# Fitting a helical minibinder to a mushroom DUF4939 protein

The target is a DUF4939 domain-containing protein from Agaricus bisporus, and the sequence used may represent just one domain. The binding site combines its leucine- and glutamine-rich N-terminal helix, a short valine-bearing stretch further along the chain, and a later helix with both greasy and charged side chains.

Target sequence: MATGQQILDQLNAQQNLIAQLQQQLATLQNNQAQGPPGPQGPTRAPAPQPVVNVSHIDVAKPKIFSGEGRELNVFITACKIYLELKMADREPEDKITWILSYVQGGAAESWKENIMEMIEDNEEEAPASTEELFDSL

The binder has 63 residues and meets this site with two helices joined by a loop.

Starting binder: MSREEKRERRELLKKKMAEAAKQAEDIMEHFMKTGPDDEADDLFEEFTDIVIEVIKILKEIQA

The predicted pose of the binder on its target:
């Protein structure tokens, strides 16, 4: 599987994400221009307003990273976006564990084992944030 | 957040979304001309930073 295809797949996913964010902005601007709904008629239900929340945005989970250098940037990118949309309020330890769950095989396996060992032994070198984890790749 | 602050955030968000759209076009154009290379990787990192910033601004407005 060529690195070019993974870049194209991620670009398409990020463009889809931007389109969803644009829809949320348009909804926010429409709600602002209308203000709160006025008094409703005797029978009503104005059409329900679309729910506007970044947590409802569909975002792809990262593909399994096996240590290919050409795949590294795409993997980190996919993780960062997913973390920001779906896991922003999680503790760093939970984010790190989640990232490691997508690391499997190849040259990445020994790196993952070393990271897990540092964490288990509470070494000062163990990554304390997702940025430190990514920097160690 | 005040109405003025929300307006400022919305204008910033529009600017960043336009930047993201432009960057996506630039990446695609580069990829079609040259293919994957270090410059494509750099462009992709810049795009990702903009996307994350857009997400953060939208969260602030929605909060």
């Amino acid at each position: 599987m060529a690195t070019g295809q993974q870049i194209l797949d991620q670009l398409n996913a990020q463009q889809n994400l931007i389109a969803q964010l644009q829809q949320q902005l348009a909804t926010l601007q429409n709600n602002q221009a209308q203000g709160p709904p006025g008094p409703q008629g005797p029978t009503r239900a104005p059409a329900p307003q679309p729910v506007v929340n970044v947590s409802h945005i569909d975002v792809a989970k990262p593909k399994i990273f096996s240590g290919e250098g050409r795949e590294l940037n795409v993997f980190i990118t996919a993780c960062k976006i997913y973390l920001e949309l779906k896991m922003a309020d999680r503790e760093p330890e939970d984010k790190i564990t989640w990232i490691l769950s997508y690391v499997q095989g190849g040259a990445a396996e020994s790196w993952k084992e070393n990271i897990m060992e540092m964490i288990e032994d509470n070494e000062e070198e163990a990554p304390a944030s997702t940025e430190e984890l990514f920097d160690s790749l | 957040m005040s109405r003025e602050e929300k307006r400022e955030r919305r204008e910033l968000l529009k600017k960043k979304m336009a930047e993201a759209a432009k960057q996506a076009e630039d990446i695609m154009e580069h990829f079609m001309k040259t293919g994957p290379d270090d410059e494509a990787d750099d462009l992709f990192e810049e795009f990702t930073d903009i996307v994350i910033e857009v997400i953060k601004i939208l969260k602030e407005i929605q909060a």

All the structures and effects described here are computed, and none has been measured. Each candidate is made from the current lead, initially the starting binder, and compared with it.

## 1. I55R

The first replacement is I55R, and binding is predicted to be severely impaired. Ile55, on the binder's second helix, rests against the target's Glu84 and Leu85. With arginine there, no reliable bound arrangement emerges. A salt bridge to Glu84 might look tempting, but the likely cost is forcing a long, charged side chain into a spot suited to a compact hydrophobe.

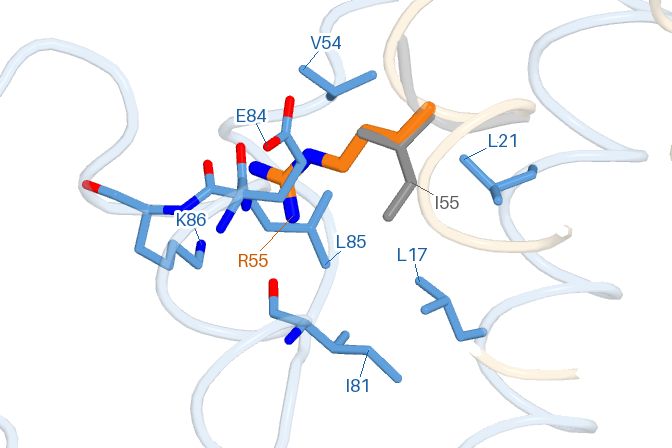
I55R laid onto the earlier design's pose near target Glu84 and Leu85, with the old side chain gray, the new one orange and target residues blue. Each close-up shows one of several predicted models, with close polar atoms joined by dashes; the text goes by what most predictions agree on, which may be fewer bonds.

## 2. M28Y

M28Y against the current lead is a predicted tie. Met28, on the binder's first helix, lies against the target's Leu8 and Leu11, whereas tyrosine only grazes Leu11. Elsewhere, binder Ile61 picks up target Leu28 and binder Ile52 loses target Glu84. These small shifts may offset each other, and methionine stays.

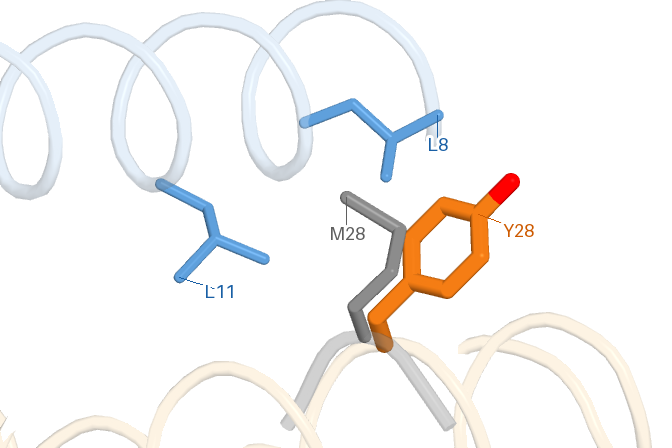
M28Y beside the target's Leu8 and Leu11.

## 3. D37E

At a first look, D37E seems neutral for predicted binding. Asp37 sits in the binder's loop with no lasting hold on the target, and the longer glutamate just brushes the target's Arg70. The charges are complementary, but so glancing an encounter probably contributes little. The current lead is unchanged.

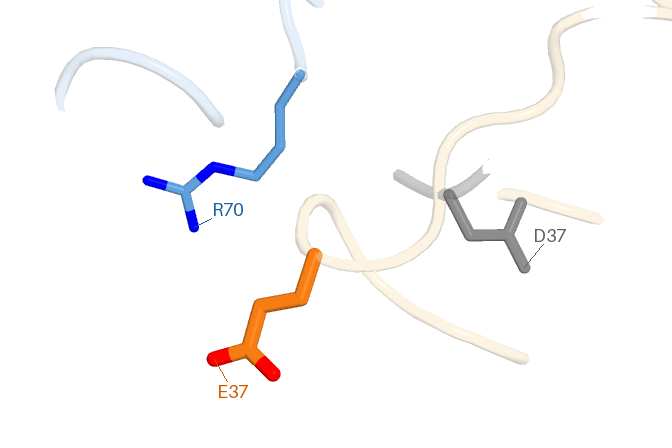
D37E near target Arg70, with the old binder laid onto the new pose.

## 4. L13S

For this target, L13S is predicted to be unfavorable. Leu13, on the binder's first helix, meets the target's Leu25. Serine still touches that leucine, but it is small and polar and presumably buries much less greasy surface. The binder's Phe47 and Val54 also lose target Leu11 and Leu21, respectively, although other contacts form. Leucine is kept.

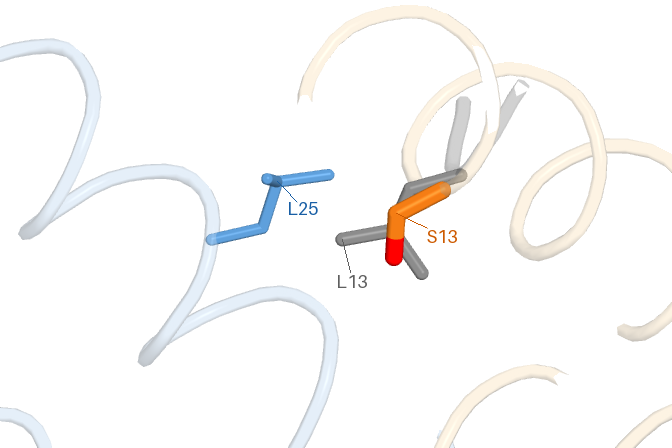
L13S next to the target's Leu25.

## 5. L58M

With L58M, the binder's hold is predicted to be much tighter. Leu58, late in the second helix, contacts the target's Leu21, Gln24 and Val54. Methionine keeps the latter two and gives up Leu21. Meanwhile, binder Arg10 gains target Gln29, binder Lys14 gains target Leu25, and the binder's own Val54 moves from target Leu21 to Ile18.

The contacts at position 58 alone do not explain the gain. Possibly the unbranched, flexible side chain lets both helices settle more comfortably. This candidate becomes the current lead.

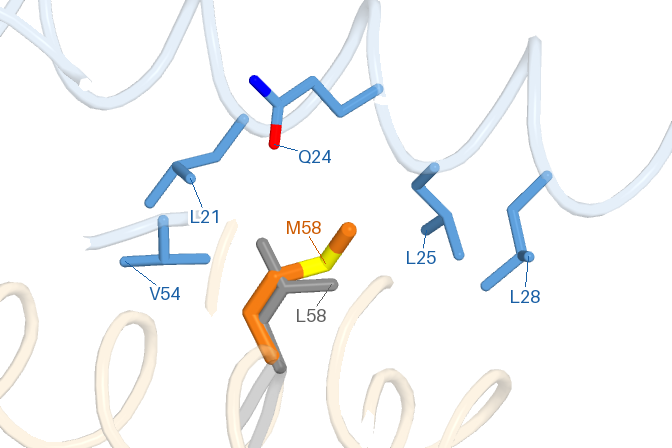
L58M among target Leu21, Gln24, Leu25, Leu28 and Val54.

## 6. K14M, E45T and V51H

The binder takes K14M, E45T and V51H together, and a large impairment of binding is predicted. On the first helix, Lys14 rests on target Leu25, while methionine only skims Leu25 and Gln29. On the second, Thr45 hydrogen-bonds to target Asn73, which glutamate hardly reached.

Binder Val51 sits between the target's Ile18 and Ile81. Histidine loses Ile81, lies against Gln14, Leu17 and Ile18, and hydrogen-bonds to Gln14's side chain and backbone. Burying a polar ring among hydrophobes is a plausible cost, but no replacement is tested alone. All three are dropped.

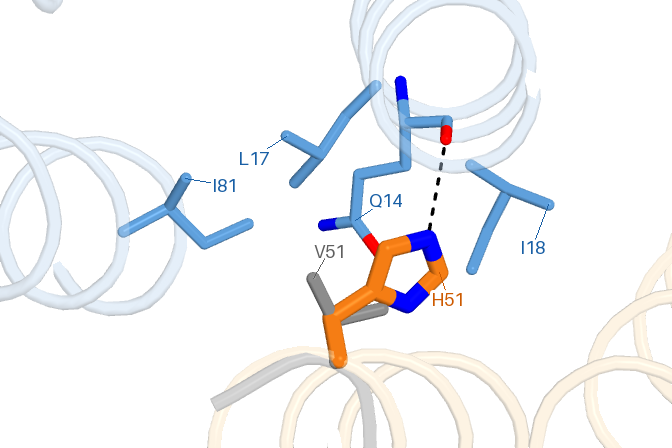
V51H with the target's Gln14, Leu17, Ile18 and Ile81.

## 7. D37L

Between D37L and the current lead, predicted binding is level. In this lead, the binder's Asp37 makes a backbone hydrogen bond with target Arg70. Leucine loses it and only brushes target Asn73. Neither the acid nor that bond appears essential here, and the replacement is not retained.

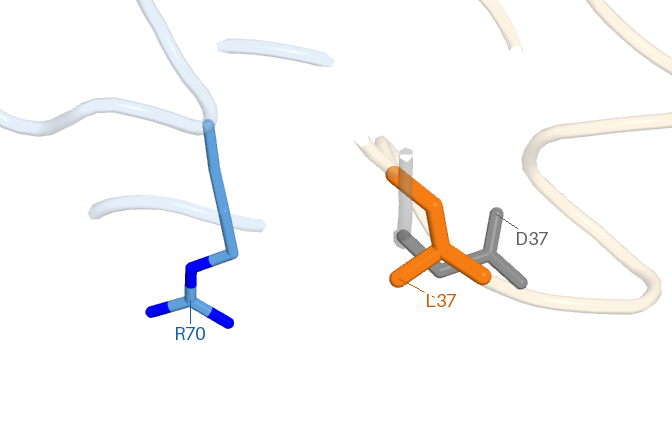
D37L near the target's Arg70.

## 8. F44L

F44L seems to help binding, going by the prediction. Phe44, early in the binder's second helix, contacts the target's Gln10, Leu11 and Thr77. Leucine keeps Gln10 and trades the others for Ile7. Binder Pro36 now reaches target Gly4 and binder Val51 reaches target Gln14, while the salt bridges from binder Asp38 and Asp41 to target Arg70 disappear.

The smaller hydrophobe may let this end of the binder sit better against the target's N-terminal helix. F44L joins L58M in the current lead.

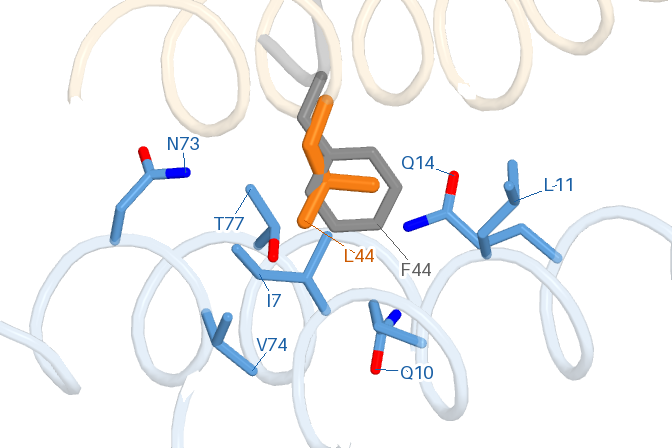
F44L among target Ile7, Gln10, Leu11 and Thr77.

## 9. D37E

On the updated lead, D37E is computed to be unfavorable. The binder's Asp37 has no persistent partner here, whereas glutamate forms a salt bridge with target Arg70 and a hydrogen bond to the backbone of target Gly4. The contacts look attractive and do not account for the decline. A replacement that was neutral in one background need not be so in another, and aspartate stays.

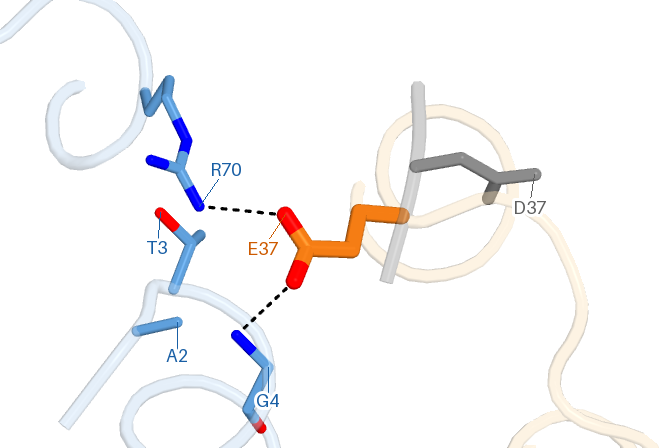
D37E with the target's Ala2, Thr3, Gly4 and Arg70.

## 10. M28Y

With M28Y on this lead, the predicted hold is neither tighter nor looser. Binder Met28 touches target Leu11. Tyrosine now lies against the target's Leu8, Leu11 and Gln15 and hydrogen-bonds to Asn12 and Gln15. Those polar groups could bond to water just as well, which may be why the richer contacts bring no benefit. Methionine is again kept.

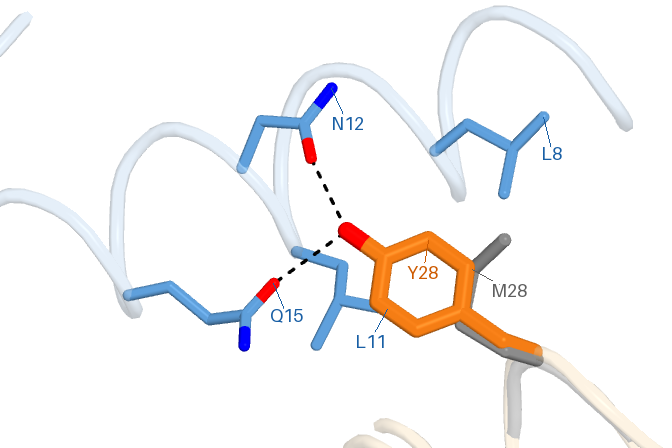
M28Y against target Leu8, Leu11, Asn12 and Gln15.

## 11. A24T

The next replacement is A24T, and impaired binding is predicted. On the binder's first helix, alanine and threonine both contact the target's Gln15. Elsewhere, binder Leu44 gains target Thr77 and binder Val51 loses target Gln14. Threonine is bulkier and, being beta-branched, less at home in a helix, so crowding or strain could be responsible. Alanine remains.

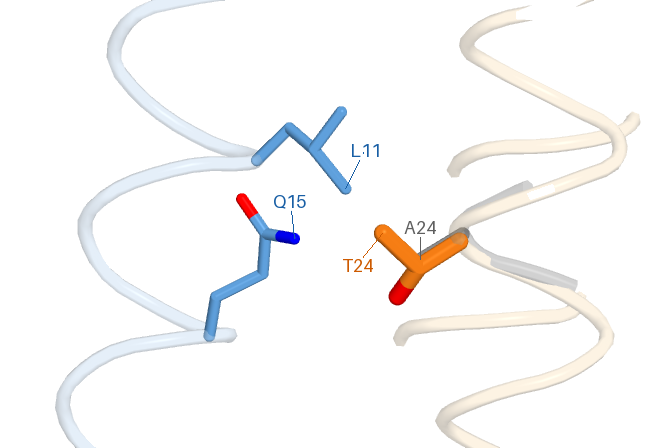
A24T beside the target's Leu11 and Gln15.

## 12. Q62V

Set against the current lead, Q62V comes out even in predicted binding. Gln62, near the binder's C-terminus, hydrogen-bonds to the backbone of target Val52 and Val54. Valine cannot make those side-chain bonds and instead leans on Val52, while binder Met58 gains target Leu21 and Leu25. Hydrophobic contact may make up for the lost bonds, but the replacement is not adopted.

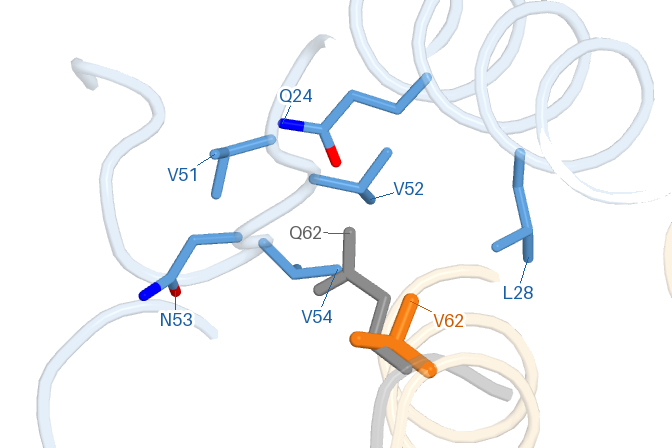
Q62V near target Gln24, Val52, Asn53 and Val54.

## 13. K14H, I52K and K56E

Taken together, K14H, I52K and K56E seem to hurt predicted binding badly. In the current lead, binder Lys14 contacts target Leu25, binder Ile52 contacts target Lys80 and Glu84, and binder Lys56 also meets Glu84. The candidate has no trustworthy bound pose to inspect.

Like-charge repulsion is a reasonable suspect, since the new Lys52 would be near the target's Lys80 and the new Glu56 near its Glu84. The three effects cannot be separated, and none of the replacements goes forward.

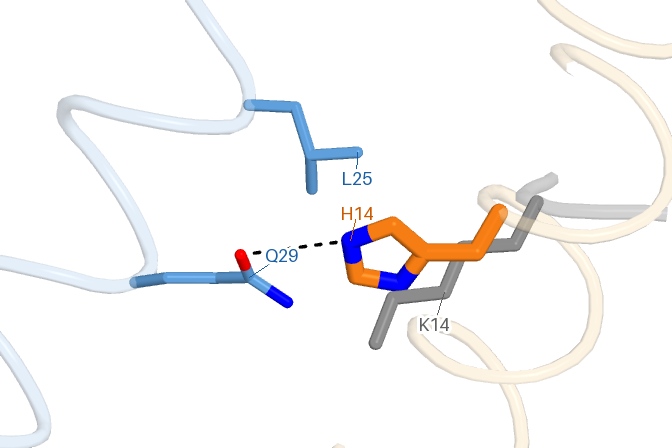
K14H near the target's Leu25 and Gln29.

## 14. T48Y

T48Y is predicted to be strongly unfavorable. Thr48, midway along the binder's second helix, hydrogen-bonds to target Gln14 and nestles against Thr77 and Ile81, linking two target helices. Tyrosine keeps those last two and adds Lys80, but loses the hydrogen bond. Contacts shift as far away as binder Arg10, which loses target Gln29, suggesting that the large ring unseats the binder. Threonine is retained.

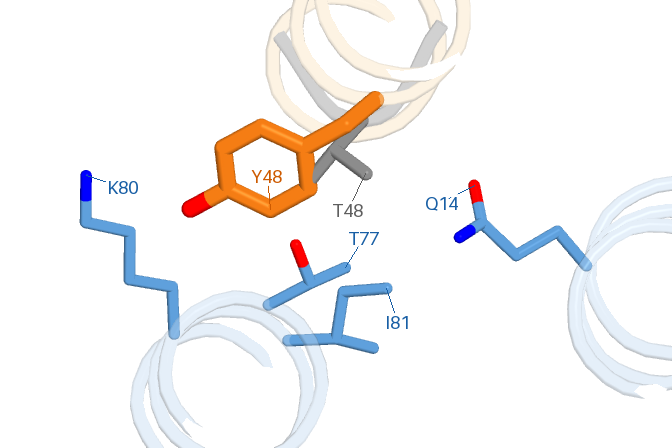
T48Y among target Gln14, Thr77, Lys80 and Ile81.

## 15. M17F, F47L and I61L

With M17F, F47L and I61L combined, the predicted hold is tighter. On the binder's first helix, Met17 contacts target Leu21 and Gln22, and phenylalanine extends that coverage to Ile18 and Leu25. On the second helix, Phe47 touches target Leu11, Gln14 and Gln15, while leucine keeps only Gln14. Leu61 sits properly on target Leu28, which isoleucine merely grazed.

Binder Val51, Val54 and Met58 also gain target Leu17, Leu21 and Leu25, respectively. Better coverage of this hydrophobic stripe is a plausible explanation, though no single replacement can be credited. All three enter the current lead.

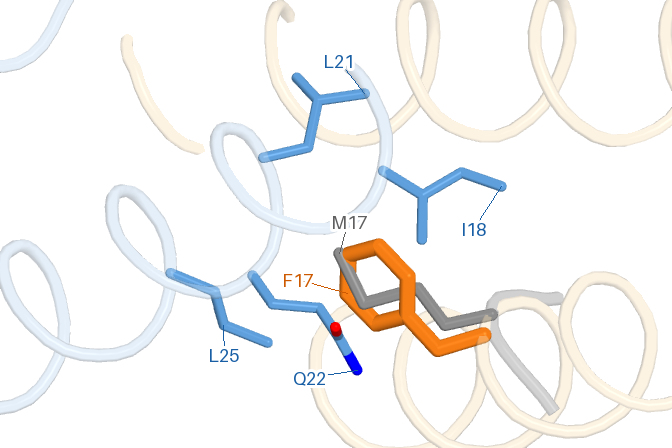
M17F against the target's Ile18, Leu21, Gln22 and Leu25.

## 16. L13R

The binder is changed by L13R, and the prediction is a major impairment of binding. Its Leu13 rests on target Leu25, but arginine finds no stable partner. Nearby, binder Arg10 loses target Leu25 and Gln29, and binder Phe17 loses target Ile18. As with serine, removing the hydrophobe appears to weaken this patch, so leucine stays.

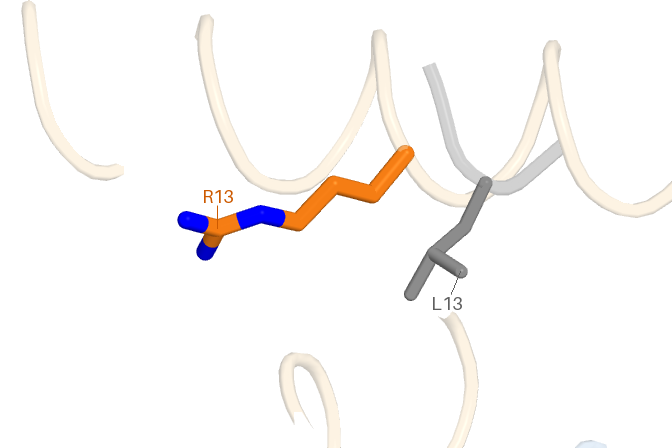
L13R with the old binder laid onto the new pose and no target residue close enough to draw.

## 17. K6R

K6R versus the current lead is a draw in predicted binding. Near the start of the binder's first helix, lysine and arginine each just reach the target's Gln32. Exchanging one positive side chain for another at the rim would be expected to matter little. The lead is unchanged.

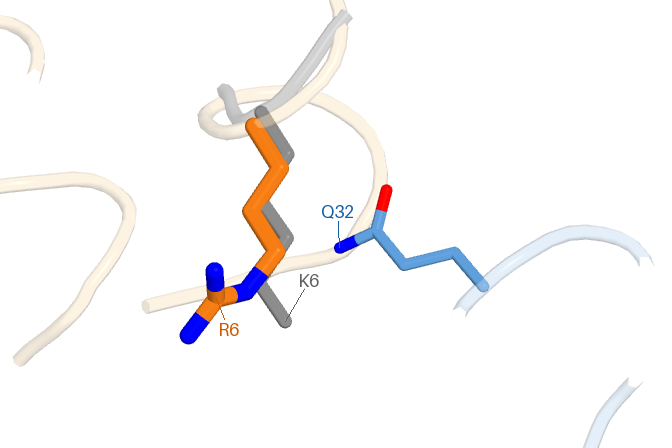
K6R near the target's Gln32.

## 18. R10M

R10M looks neutral for computed binding. Arg10, on the binder's first helix, lies along target Leu25 and Gln29 and hydrogen-bonds to Gln32. Methionine keeps the first two contacts and exchanges the bond for contact with target Leu28. The long aliphatic stretch that both side chains share may matter more than the charge. Arginine is kept.

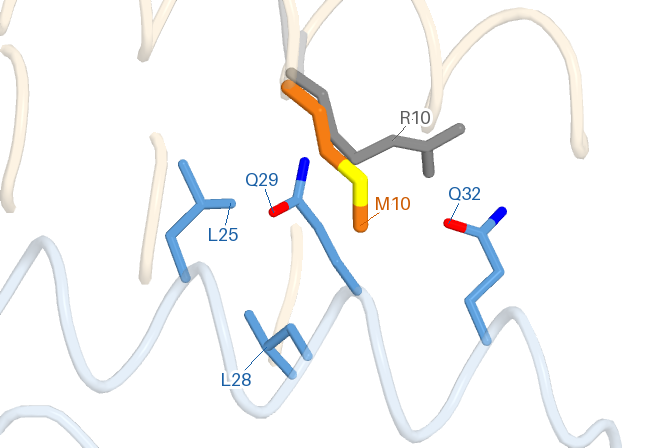
R10M with target Leu25, Leu28, Gln29 and Gln32.

## 19. L13H

For this target, L13H is predicted to be highly unfavorable. Histidine fails to keep the contact that binder Leu13 makes with target Leu25. Binder Arg10 also loses target Leu25 and its bond to Gln32, and binder Phe17 loses target Ile18. Small, charged and aromatic polar side chains have all fared worse here, which points to a need for hydrophobic packing. Leucine remains.

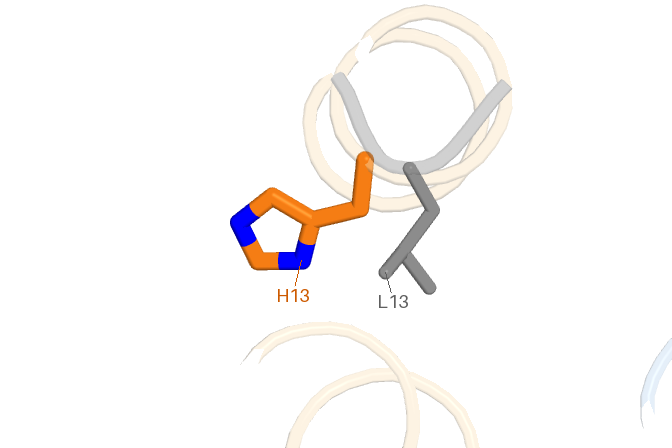
L13H with the old binder laid onto the new pose and no target residue near enough to show.

## What this target wants from a binder

The best design overall is candidate 15, carrying M17F, F44L, F47L, L58M and I61L. Its modelled interface is confident, and it is predicted to bind far better than the starting binder.

Final binder: MSREEKRERRELLKKKFAEAAKQAEDIMEHFMKTGPDDEADDLLEELTDIVIEVIKIMKELQA

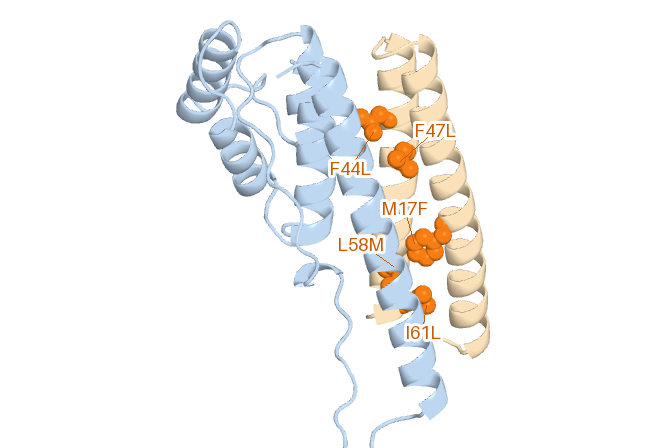
The final complex, with the target pale blue, the binder pale orange and side chains that differ from the start as orange spheres.

The predictions favor hydrophobic coverage of the target's N-terminal helix. On the binder, that means Leu13 against target Leu25, flexible Met58 near target Gln24, Leu25 and Val54, and leucine rather than phenylalanine at position 44. Binder Phe17, Leu47 and Leu61 are favored as a set.

They also favor compact side chains along the seam. Binder Ala24 faces target Gln15, Thr48 bonds to target Gln14 while touching Thr77 and Ile81, and Ile55 meets target Glu84 and Leu85. Binder Val51, Ile52 and Lys56 look worth keeping too, although they were only replaced in combinations.

Binder positions 6, 10, 28 and 62 tolerate the alternatives tried without predicted gain, and loop position 37 offers no improvement. The predictions argue against polar residues at 13, arginine at 55, added bulk at 24 or 48 and, more tentatively, like charges facing the target's Lys80 and Glu84. They favor a good fit over extra hydrogen bonds or salt bridges.